The target is thioredoxin domain-containing protein 17, from Eumetazoa.

Target sequence: MSAKQLACEGTEELFALIGENSHASRIFVLFTGQEDPATGKSWCPDCVRADPVIEKCITKMNQDDVFIYCVVGDRPTWKDPLSPFRTDPKLLLKAIPTLVKWNTHERLVEDQCANEELVSMLFEDN

Starting nanobody, numbered sequentially rather than by an antibody scheme: QWQLVESGGGLVQAGGSLRLSCTASGFTISNYSVGWYRQTAGNEREWVAFIRLAGDTYYADSVKGRFTISRDNAKNTVYLQMNSLKPEDTAVYYCAAKKFFSHTFSWGQGTPVTVSS

Computed backbone of the complex, before any changes:
């Protein structure tokens, strides 16, 4: 069996998914930029670099874990200083991609999300 | 073998409707983002509609209000409902799928649509 993988857009959907899965042993959230429908790639170059590393490492998660792929929006939406992702006290993001072990202080930001060793350690460590 | 197969294209008069289907075999369509694209001779493929894994839908300005993308996971199929068709909608229509981590689309063979005046 493999960990449950979910996707959402926006903070309201994110918090709903977290609440619905609050009994999971661990929850991981990747905050990432929206895909351009024409190319299939995010507008965010760091997010594009992180994607294949995350996909490879996600197999290290436990069957009782949950992974959430959370879209923060297009570039104008993310760059708005009033974005809920930047202002919500539970989030306070400054950069994307950001990979978080929910309810801990453990997070990887930007280039760290493209570092296979760091991402693997995040998923493997309790 | 991974395959996407489009169907439902054909000849239709302006103002008419067609429903295109894109059926996946060898993989589960609900694990993918899927788009519809179209191409006329001598031009690059043009994005038409897109449905993300989470279910959000997006449309090119030229088709908003006339076209609807939808997904039927039980049939492993994505649809493009095309209403109020115009001669400028004439093209070969392709579906394409990707995982949200992947940067490479898997493409279907295309289904031709001709809208006559």
């Amino acid at each position: 069996m493999s960990a449950k993988q979910l996707a959402c857009e926006g903070t309201e959907e994110l918090f709903a998914l977290i609440g619905e899965n609050s009994h999971a042993s661990r929850i991981f959230v990747l905050f990432t930029g929206q895909e351009d429908p024409a190319t299939g790639k995010s507008w965010c170059p760091d997010c594009v670099r992180a994607d294949p590393v995350i996909e490879k490492c996600i197999t290290k998660m436990n069957q009782d874990d949950v992974f959430i792929y959370c879209v923060v929006g297009d570039r104008p939406t993310w760059k708005d200083p009033l974005s809920p992702f930047r202002t919500d006290p539970k989030l306070l993001l400054k950069a994307i991609p950001t990979l978080v072990k929910w309810n801990t202080h453990e997070r990887l930001v930007e280039d760290q999300c493209a570092n296979e060793e760091l991402v693997s350690m995040l998923f493997e460590d309790n | 073998q991974w395959q996407l197969v489009e169907s439902g294209g054909g000849l239709v008069q302006a103002g008419g409707s067609l429903r295109l289907s894109c059926t996946a075999s060898g993989f589960t369509i609900s694990n993918y983002s899927v788009g519809w694209y179209r191409q006329t001779a001598g031009n690059e493929r043009e994005w038409v509609a897109f449905i993300r894994l989470a279910g959000d839908t997006y449309y090119a300005d030229s088709v908003k209000g006339r076209f609807t993308i939808s997904r039927d996971n039980a049939k492993n199929t994505v649809y493009l409902q095309m209403n109020s068709l115009k001669p400028e909608d004439t093209a070969v229509y392709y579906c394409a799928a990707k995982k949200f981590f992947s940067h490479t689309f898997s493409w279907g063979q295309g289904t031709p649509v001709t809208v006559s005046s």

All structures and outcomes here are computed predictions, untested by experiment.

Q: How does the starting nanobody fare with R52N/A54H, both in CDR2?

A: The calculation strongly disfavors this mutant. Binder R52 only grazes target E9, Q34, E35 and V71, while binder A54 rests against target A7 and C8. The mutant cannot be placed reliably on the target. Histidine may crowd the strand, or asparagine may be too short, but the two effects cannot be separated. The start remains the running best.

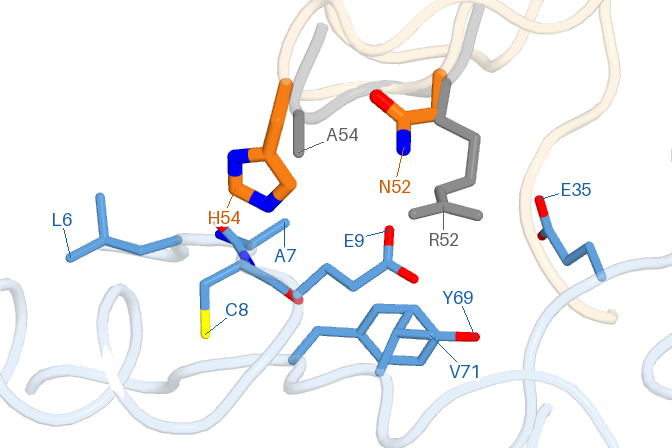
R52N/A54H is laid onto the earlier pose, with old side chains gray, new ones orange, and target residues including A7, C8, E9 and E35 blue. Throughout, dashed lines are the polar contacts of just the one model drawn; the text follows the consensus of the predictions, so the two can differ.

Q: What does F100P do in CDR3?

A: It is inferior to the start by the score and is dropped. Binder F100 leans on target Y69, and with proline the model finds no dependable arrangement of the complex. Proline removes the aromatic ring and restricts the backbone, which may not suit the loop in its present sequence.

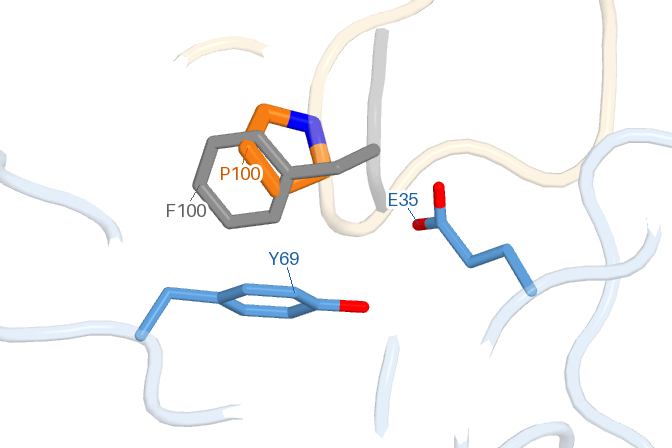
F100P is shown beside target E35 and Y69.

Q: And F101L, one position along?

A: This replacement is favored by the calculation and joins the running best. Leucine touches the same target residues as phenylalanine: D51, I54 and E55 on a helix, and strand residues F67 and Y69. Binder F100 also gains contact with target Q5. Since position 101 keeps its partners, the likely benefit is fit, with a smaller hydrophobic side chain settling more easily between helix and sheet.

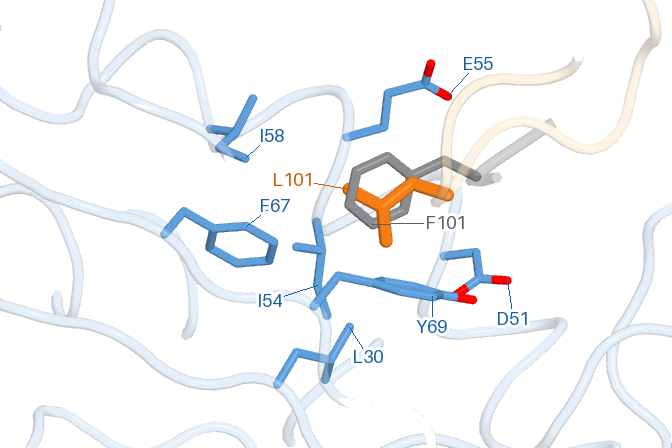
F101L is shown among target D51, I54, E55, F67 and Y69.

Q: What follows from R52G/F100H, spanning CDR2 and CDR3?

A: By the score the mutant is far inferior, so neither replacement is kept. In the running best, binder R52 lies against target Q34 and forms both a salt bridge and a backbone hydrogen bond with target E35. Binder F100 covers target Q5, F67 and Y69. Glycine removes the first side chain and histidine makes the second more polar; either could explain why no trustworthy pose remains.

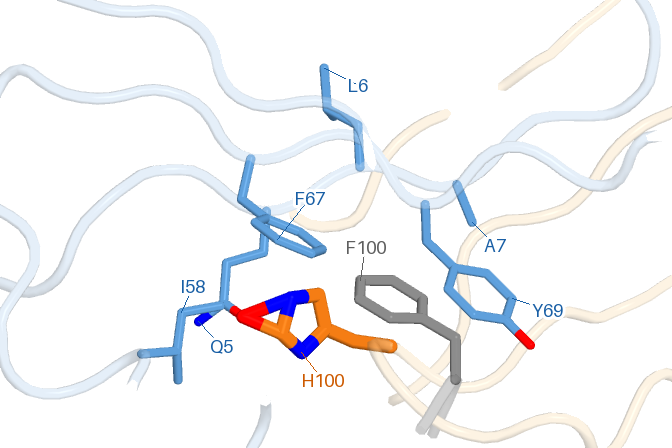
F100H is shown with target Q5, L6, A7, F67 and Y69.

Q: How does D56S in CDR2 compare with the running best?

A: It is superior by the score and is carried forward. Binder D56 holds a negative charge close to target E9, which is also negative. Serine hydrogen-bonds to that glutamate instead, and binder W47 picks up contact with target A38. Exchanging repulsion for a neutral hydrogen bond donor plausibly accounts for the gain.

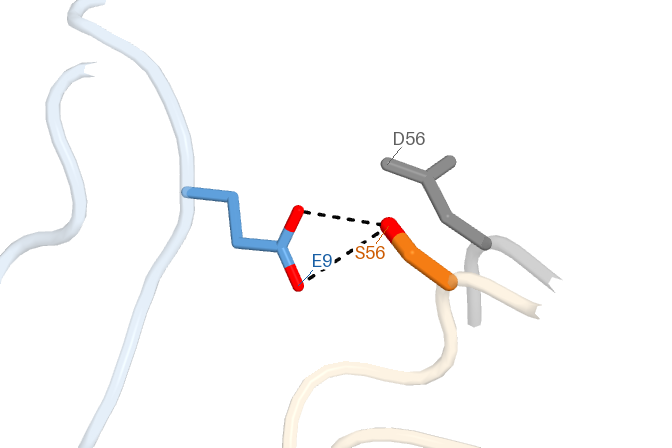
D56S is shown next to target E9.

Q: What happens with K98Y/L101Q in CDR3?

A: The pair is heavily disfavored by the calculation and is discarded. Binder K98 forms a salt bridge with target E35 and touches target G40, while binder L101 sits between helix and sheet. The mutant has no reliable placement. Tyrosine gives up the charge and glutamine brings a polar amide toward target I54 and F67, so both are suspects.

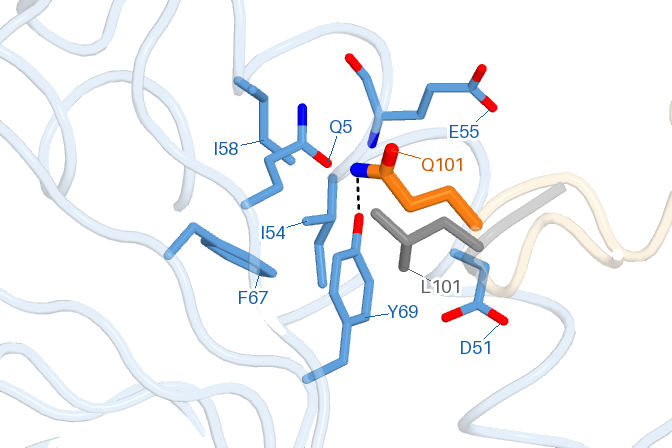
L101Q is shown among target D51, I54, E55, F67 and Y69.

Q: Where does F100Y/L101F stand?

A: It is inferior by the score, and the running best holds. Binder F100 reaches target Q5, L6, A7, F67 and Y69, whereas tyrosine keeps only Y69. Phenylalanine at 101 retains leucine's partners and adds target I58. The earlier single replacement at 101 suggests that this ring bears some of the cost, though tyrosine may contribute.

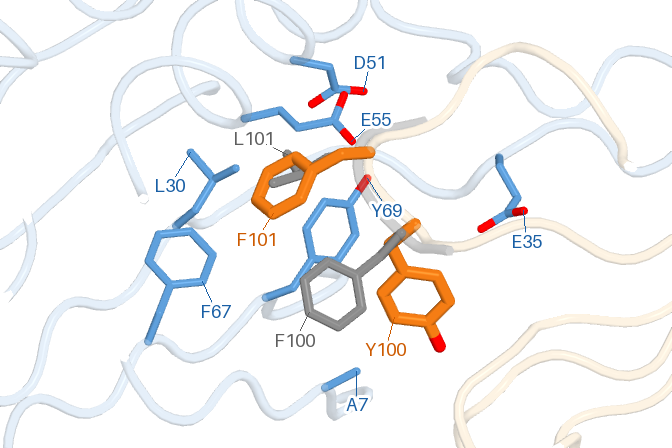
F100Y/L101F is shown with target A7, D51, E55, F67 and Y69.

Q: What comes of S33N/F100V, in CDR1 and CDR3?

A: The calculation has no real preference, and the mutant is not adopted. Serine and asparagine at 33 both just brush target E35. Valine at 100 keeps only target Y69 of the ring's partners. Binder R52 loses its packing against target Q34, and binder A54 trades target E9 for A7. The broad reach of F100 appears dispensable, at least in this pairing.

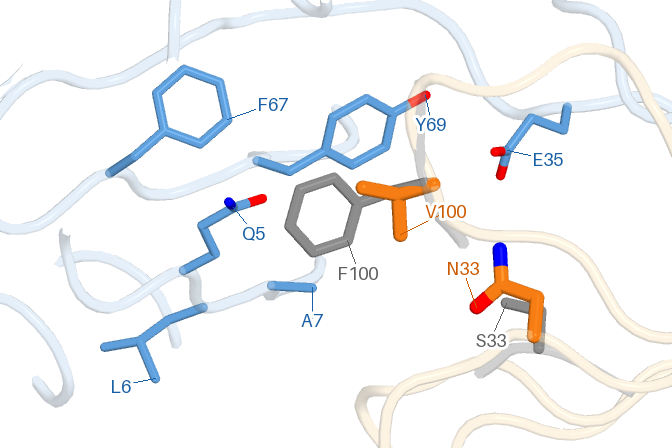
S33N/F100V is shown with target Q5, E35, F67 and Y69.

Q: How does CDR2 respond to R52Y/A54R?

A: The score is about level, leaving the running best in place. Tyrosine at 52 preserves the contact with target Q34 and the hydrogen bond to the backbone of target E35, but loses the salt bridge. Arginine at 54 lies along target A7 and C8, where alanine meets C8 and E9, and forms a salt bridge with target E13. Binder W47 loses target A38. The gains and losses may simply cancel.

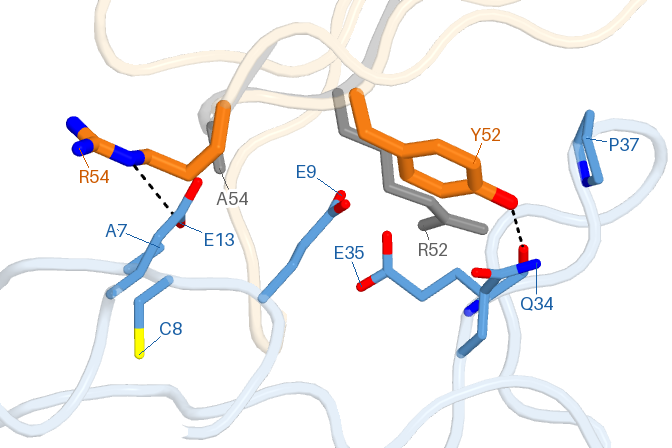
R52Y/A54R is shown with target A7, C8, E13, Q34 and E35.

Q: What is the effect of K98N alone in CDR3?

A: It is strongly disfavored by the calculation, so lysine stays. Asparagine hydrogen-bonds to target E35 and the backbone of target G40, and binder S33 gains a hydrogen bond to the same glutamate. The salt bridge is gone, however, and binder F100 slips from target Q5 and F67. Neutral hydrogen bonds seem a poor substitute for a positive charge beside this loop.

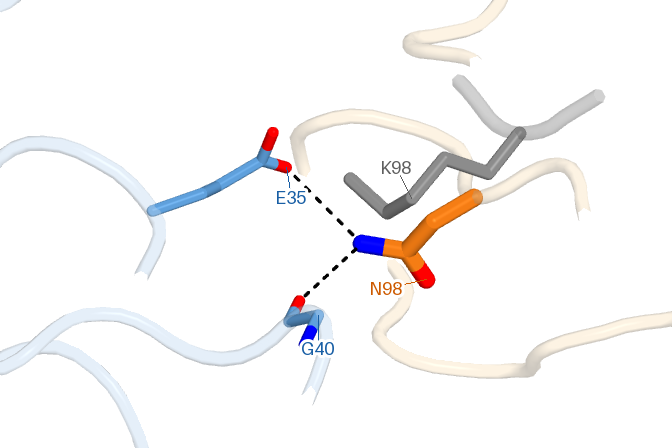
K98N is shown with target E35 and G40.

Q: What about F50M/L101V, in CDR2 and CDR3?

A: This mutant is far inferior by the score and is set aside. Binder F50 rests on target P37, and binder L101 reaches target I54, F67 and their neighbors. After the replacements, the model cannot settle on a pose. Methionine lacks a flat face to lay against proline, and valine is shorter than leucine and branches nearer the backbone; either could be responsible.

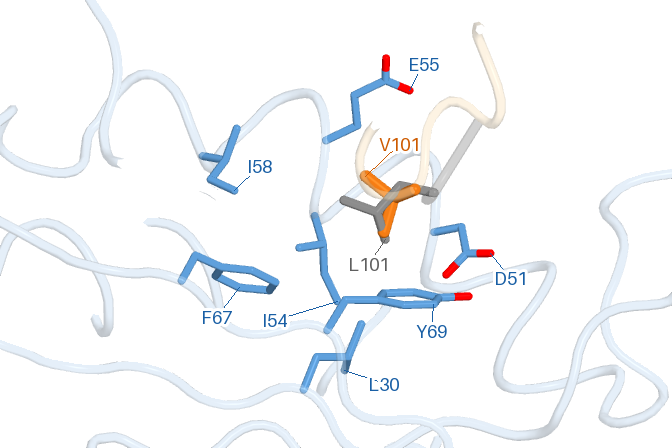
L101V is shown among target D51, I54, E55, F67 and Y69.

Q: How does L53V/H103Q, in the same two loops, perform?

A: It is neither favored nor disfavored by the calculation, and is not kept. Valine at 53 touches target A7 as leucine does. Binder H103 contacts target K41, V48 and D51 and hydrogen-bonds to the last, whereas glutamine only skims that area. Binder Y58 gains contact with target P37. The contacts do not clearly explain why losing histidine's interactions costs so little.

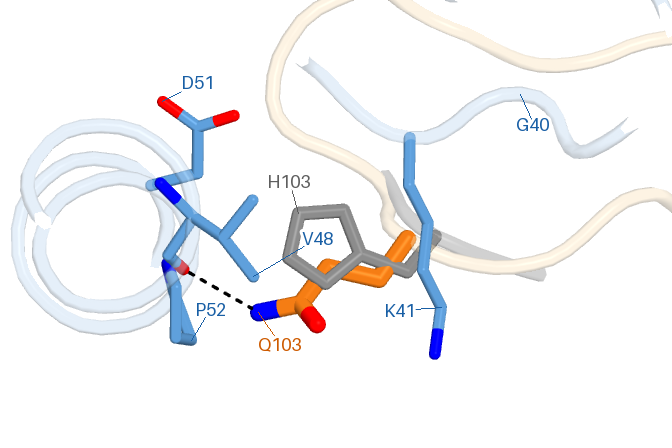
H103Q is shown near target K41, V48, D51 and P52.

Q: What results from Y58E/F100L, again in CDR2 and CDR3?

A: The calculation favors the pair, which enters the running best. Binder Y58 lies against target Q34, while glutamate there meets target P37. Leucine at 100 keeps only target Y69. Elsewhere, binder S33 gains a hydrogen bond to target E35, binder F50 comes against that same residue, and binder A54 reaches target A7. The interface may be seated better overall, but neither replacement can be credited alone.

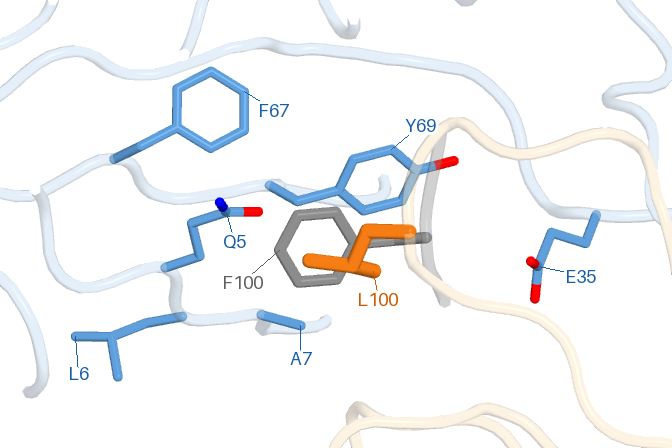
F100L is shown with target Q5, L6, A7, F67 and Y69.

Q: What does N31D do in CDR1?

A: By the score it is roughly equivalent, and asparagine stays. Neither side chain holds a lasting contact with the target, which probably explains why the added charge matters little. Binder W47 loses its contact with target A38 at no evident cost.

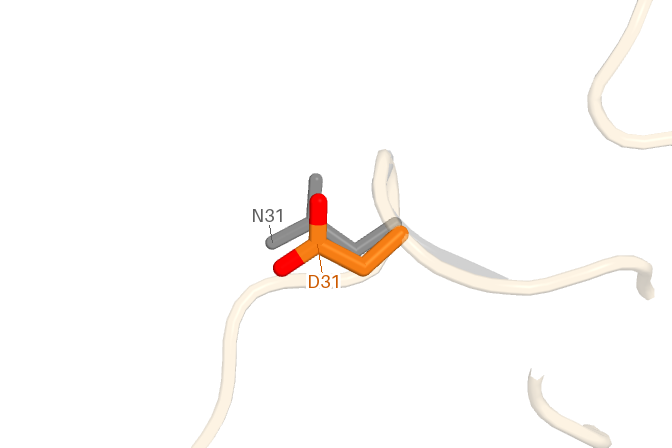
N31D is shown with no target residue near enough to draw.

Q: How does L53V/L100P, in CDR2 and CDR3, compare?

A: It is superior by the score, and both replacements are carried forward. Valine at 53 maintains the contact with target A7. Proline at 100 still rests on target Y69 and adds a backbone hydrogen bond to it. Binder K98 gains a hydrogen bond to the backbone of target G40, while binder W47 loses target A38.

Proline may hold CDR3 in a useful shape, although its effect is not isolated from valine's. It is disfavored in the starting sequence, so its value probably depends on its surroundings, which now include leucine at 101.

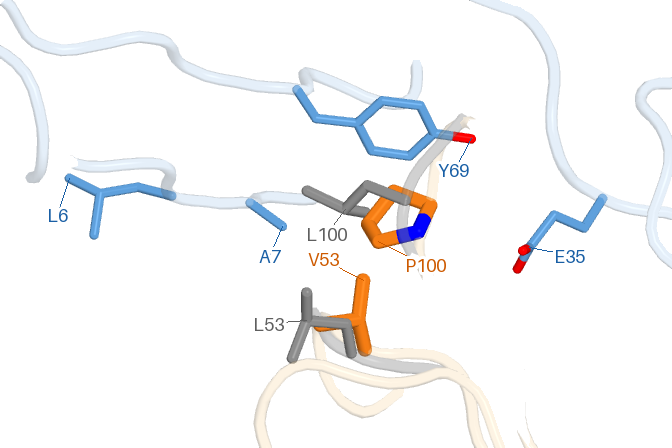
L53V/L100P is shown with target L6, A7, E35 and Y69.

Q: What happens when S33N is made by itself?

A: The calculation rates it about even, so serine remains. Either CDR1 side chain hydrogen-bonds to target E35, suggesting that both small polar residues can serve. Binder W47 gains contact with target A38 as binder F105 loses target T39.

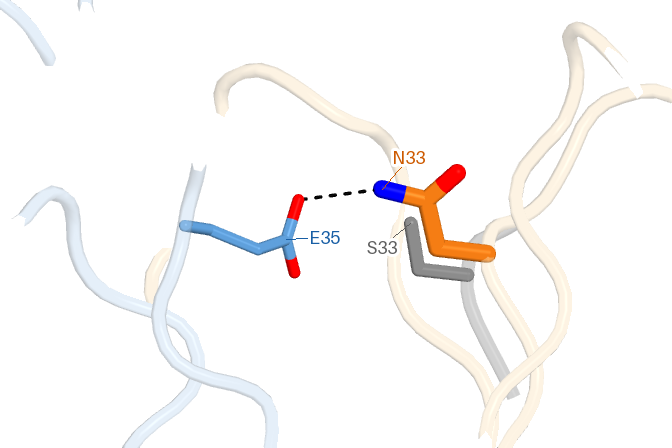
S33N is shown beside target E35.

Q: How does K98N fare now that proline occupies position 100?

A: It is disfavored by the calculation and is not adopted. Asparagine keeps the hydrogen bond to the backbone of target G40, but gives up lysine's packing there and exchanges the salt bridge to target E35 for a hydrogen bond. A loss in both backgrounds suggests that lysine's charge and reach matter.

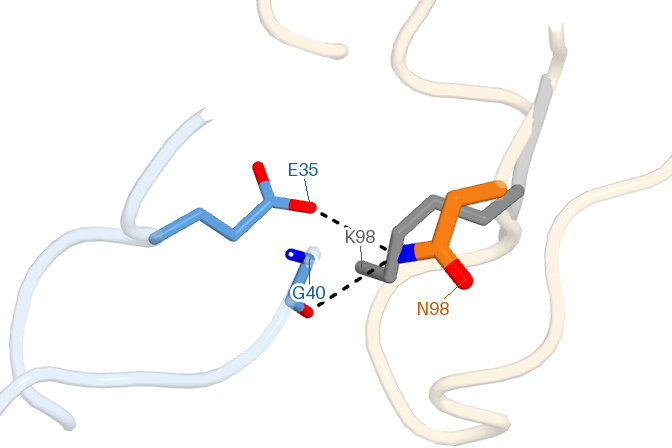
K98N is shown alongside target E35 and G40.

Q: What is the outcome of E58L/L101F, in CDR2 and CDR3?

A: The mutant is far inferior by the score and is dropped. Leucine at 58 touches target P37 as glutamate does. Phenylalanine at 101 adds target L30 and I58 to the existing partners, while binder F105 loses target T39. The ring may be too bulky despite touching more residues, consistent with the other comparisons at 101, but the lost charge at 58 may also count.

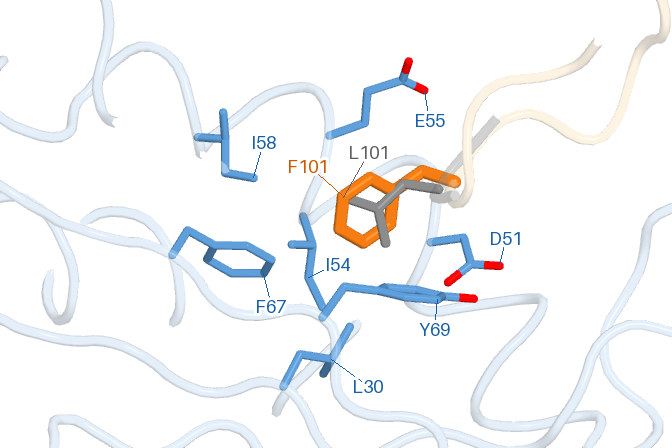
L101F is shown among target L30, I54, I58, F67 and Y69.

The overall best design carries L53V/D56S/Y58E/F100P/F101L. It is far superior to the start by the score, and its interface is predicted with confidence.

Final sequence: QWQLVESGGGLVQAGGSLRLSCTASGFTISNYSVGWYRQTAGNEREWVAFIRVAGSTEYADSVKGRFTISRDNAKNTVYLQMNSLKPEDTAVYYCAAKKPLSHTFSWGQGTPVTVSS

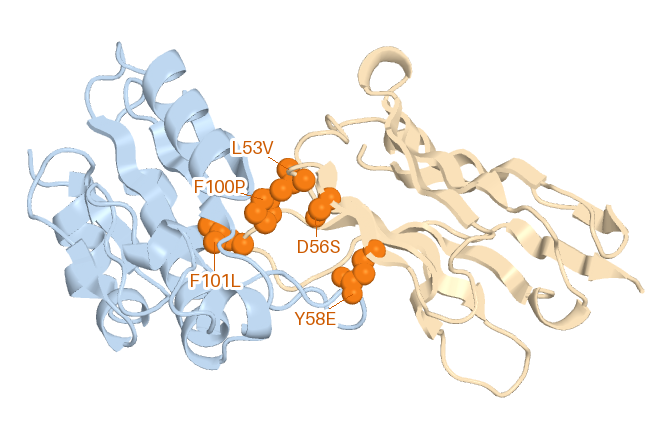
The whole final complex is shown with the target pale blue, the binder pale orange, and side chains that differ from the start as orange spheres.

The predictions favor a binder that grips the target loop from Q34 to K41 while placing CDR3 between the neighboring helix and sheet. The clearest preferences, each supported by a single replacement, are lysine at binder 98 to pair with target E35, leucine at binder 101 to fit against target I54, F67 and Y69, and a neutral hydrogen bond donor, serine, at binder 56 facing target E9.

Around these, binder W47, F50 and E58 cover target P37, binder Y37 hydrogen-bonds to that proline's backbone, and binder F105 lies over target T39 and G40. Binder position 100 does well with a compact nonpolar residue on target Y69, including proline in a suitable background. Position 52 appears to suit a side chain long enough to reach the backbone of target E35, such as arginine or tyrosine. Binder positions 31, 33, 53 and 103 tolerate the alternatives tried.

The calculations argue against an acid at binder 56, loss of the positive charge at 98, and phenylalanine at 101. Valine or glutamine at 101, glycine or asparagine at 52, and methionine at 50 also merit caution, though each appears only alongside another replacement. Throughout, matching charge and shape is a better guide to the predicted outcome than touching more of the target.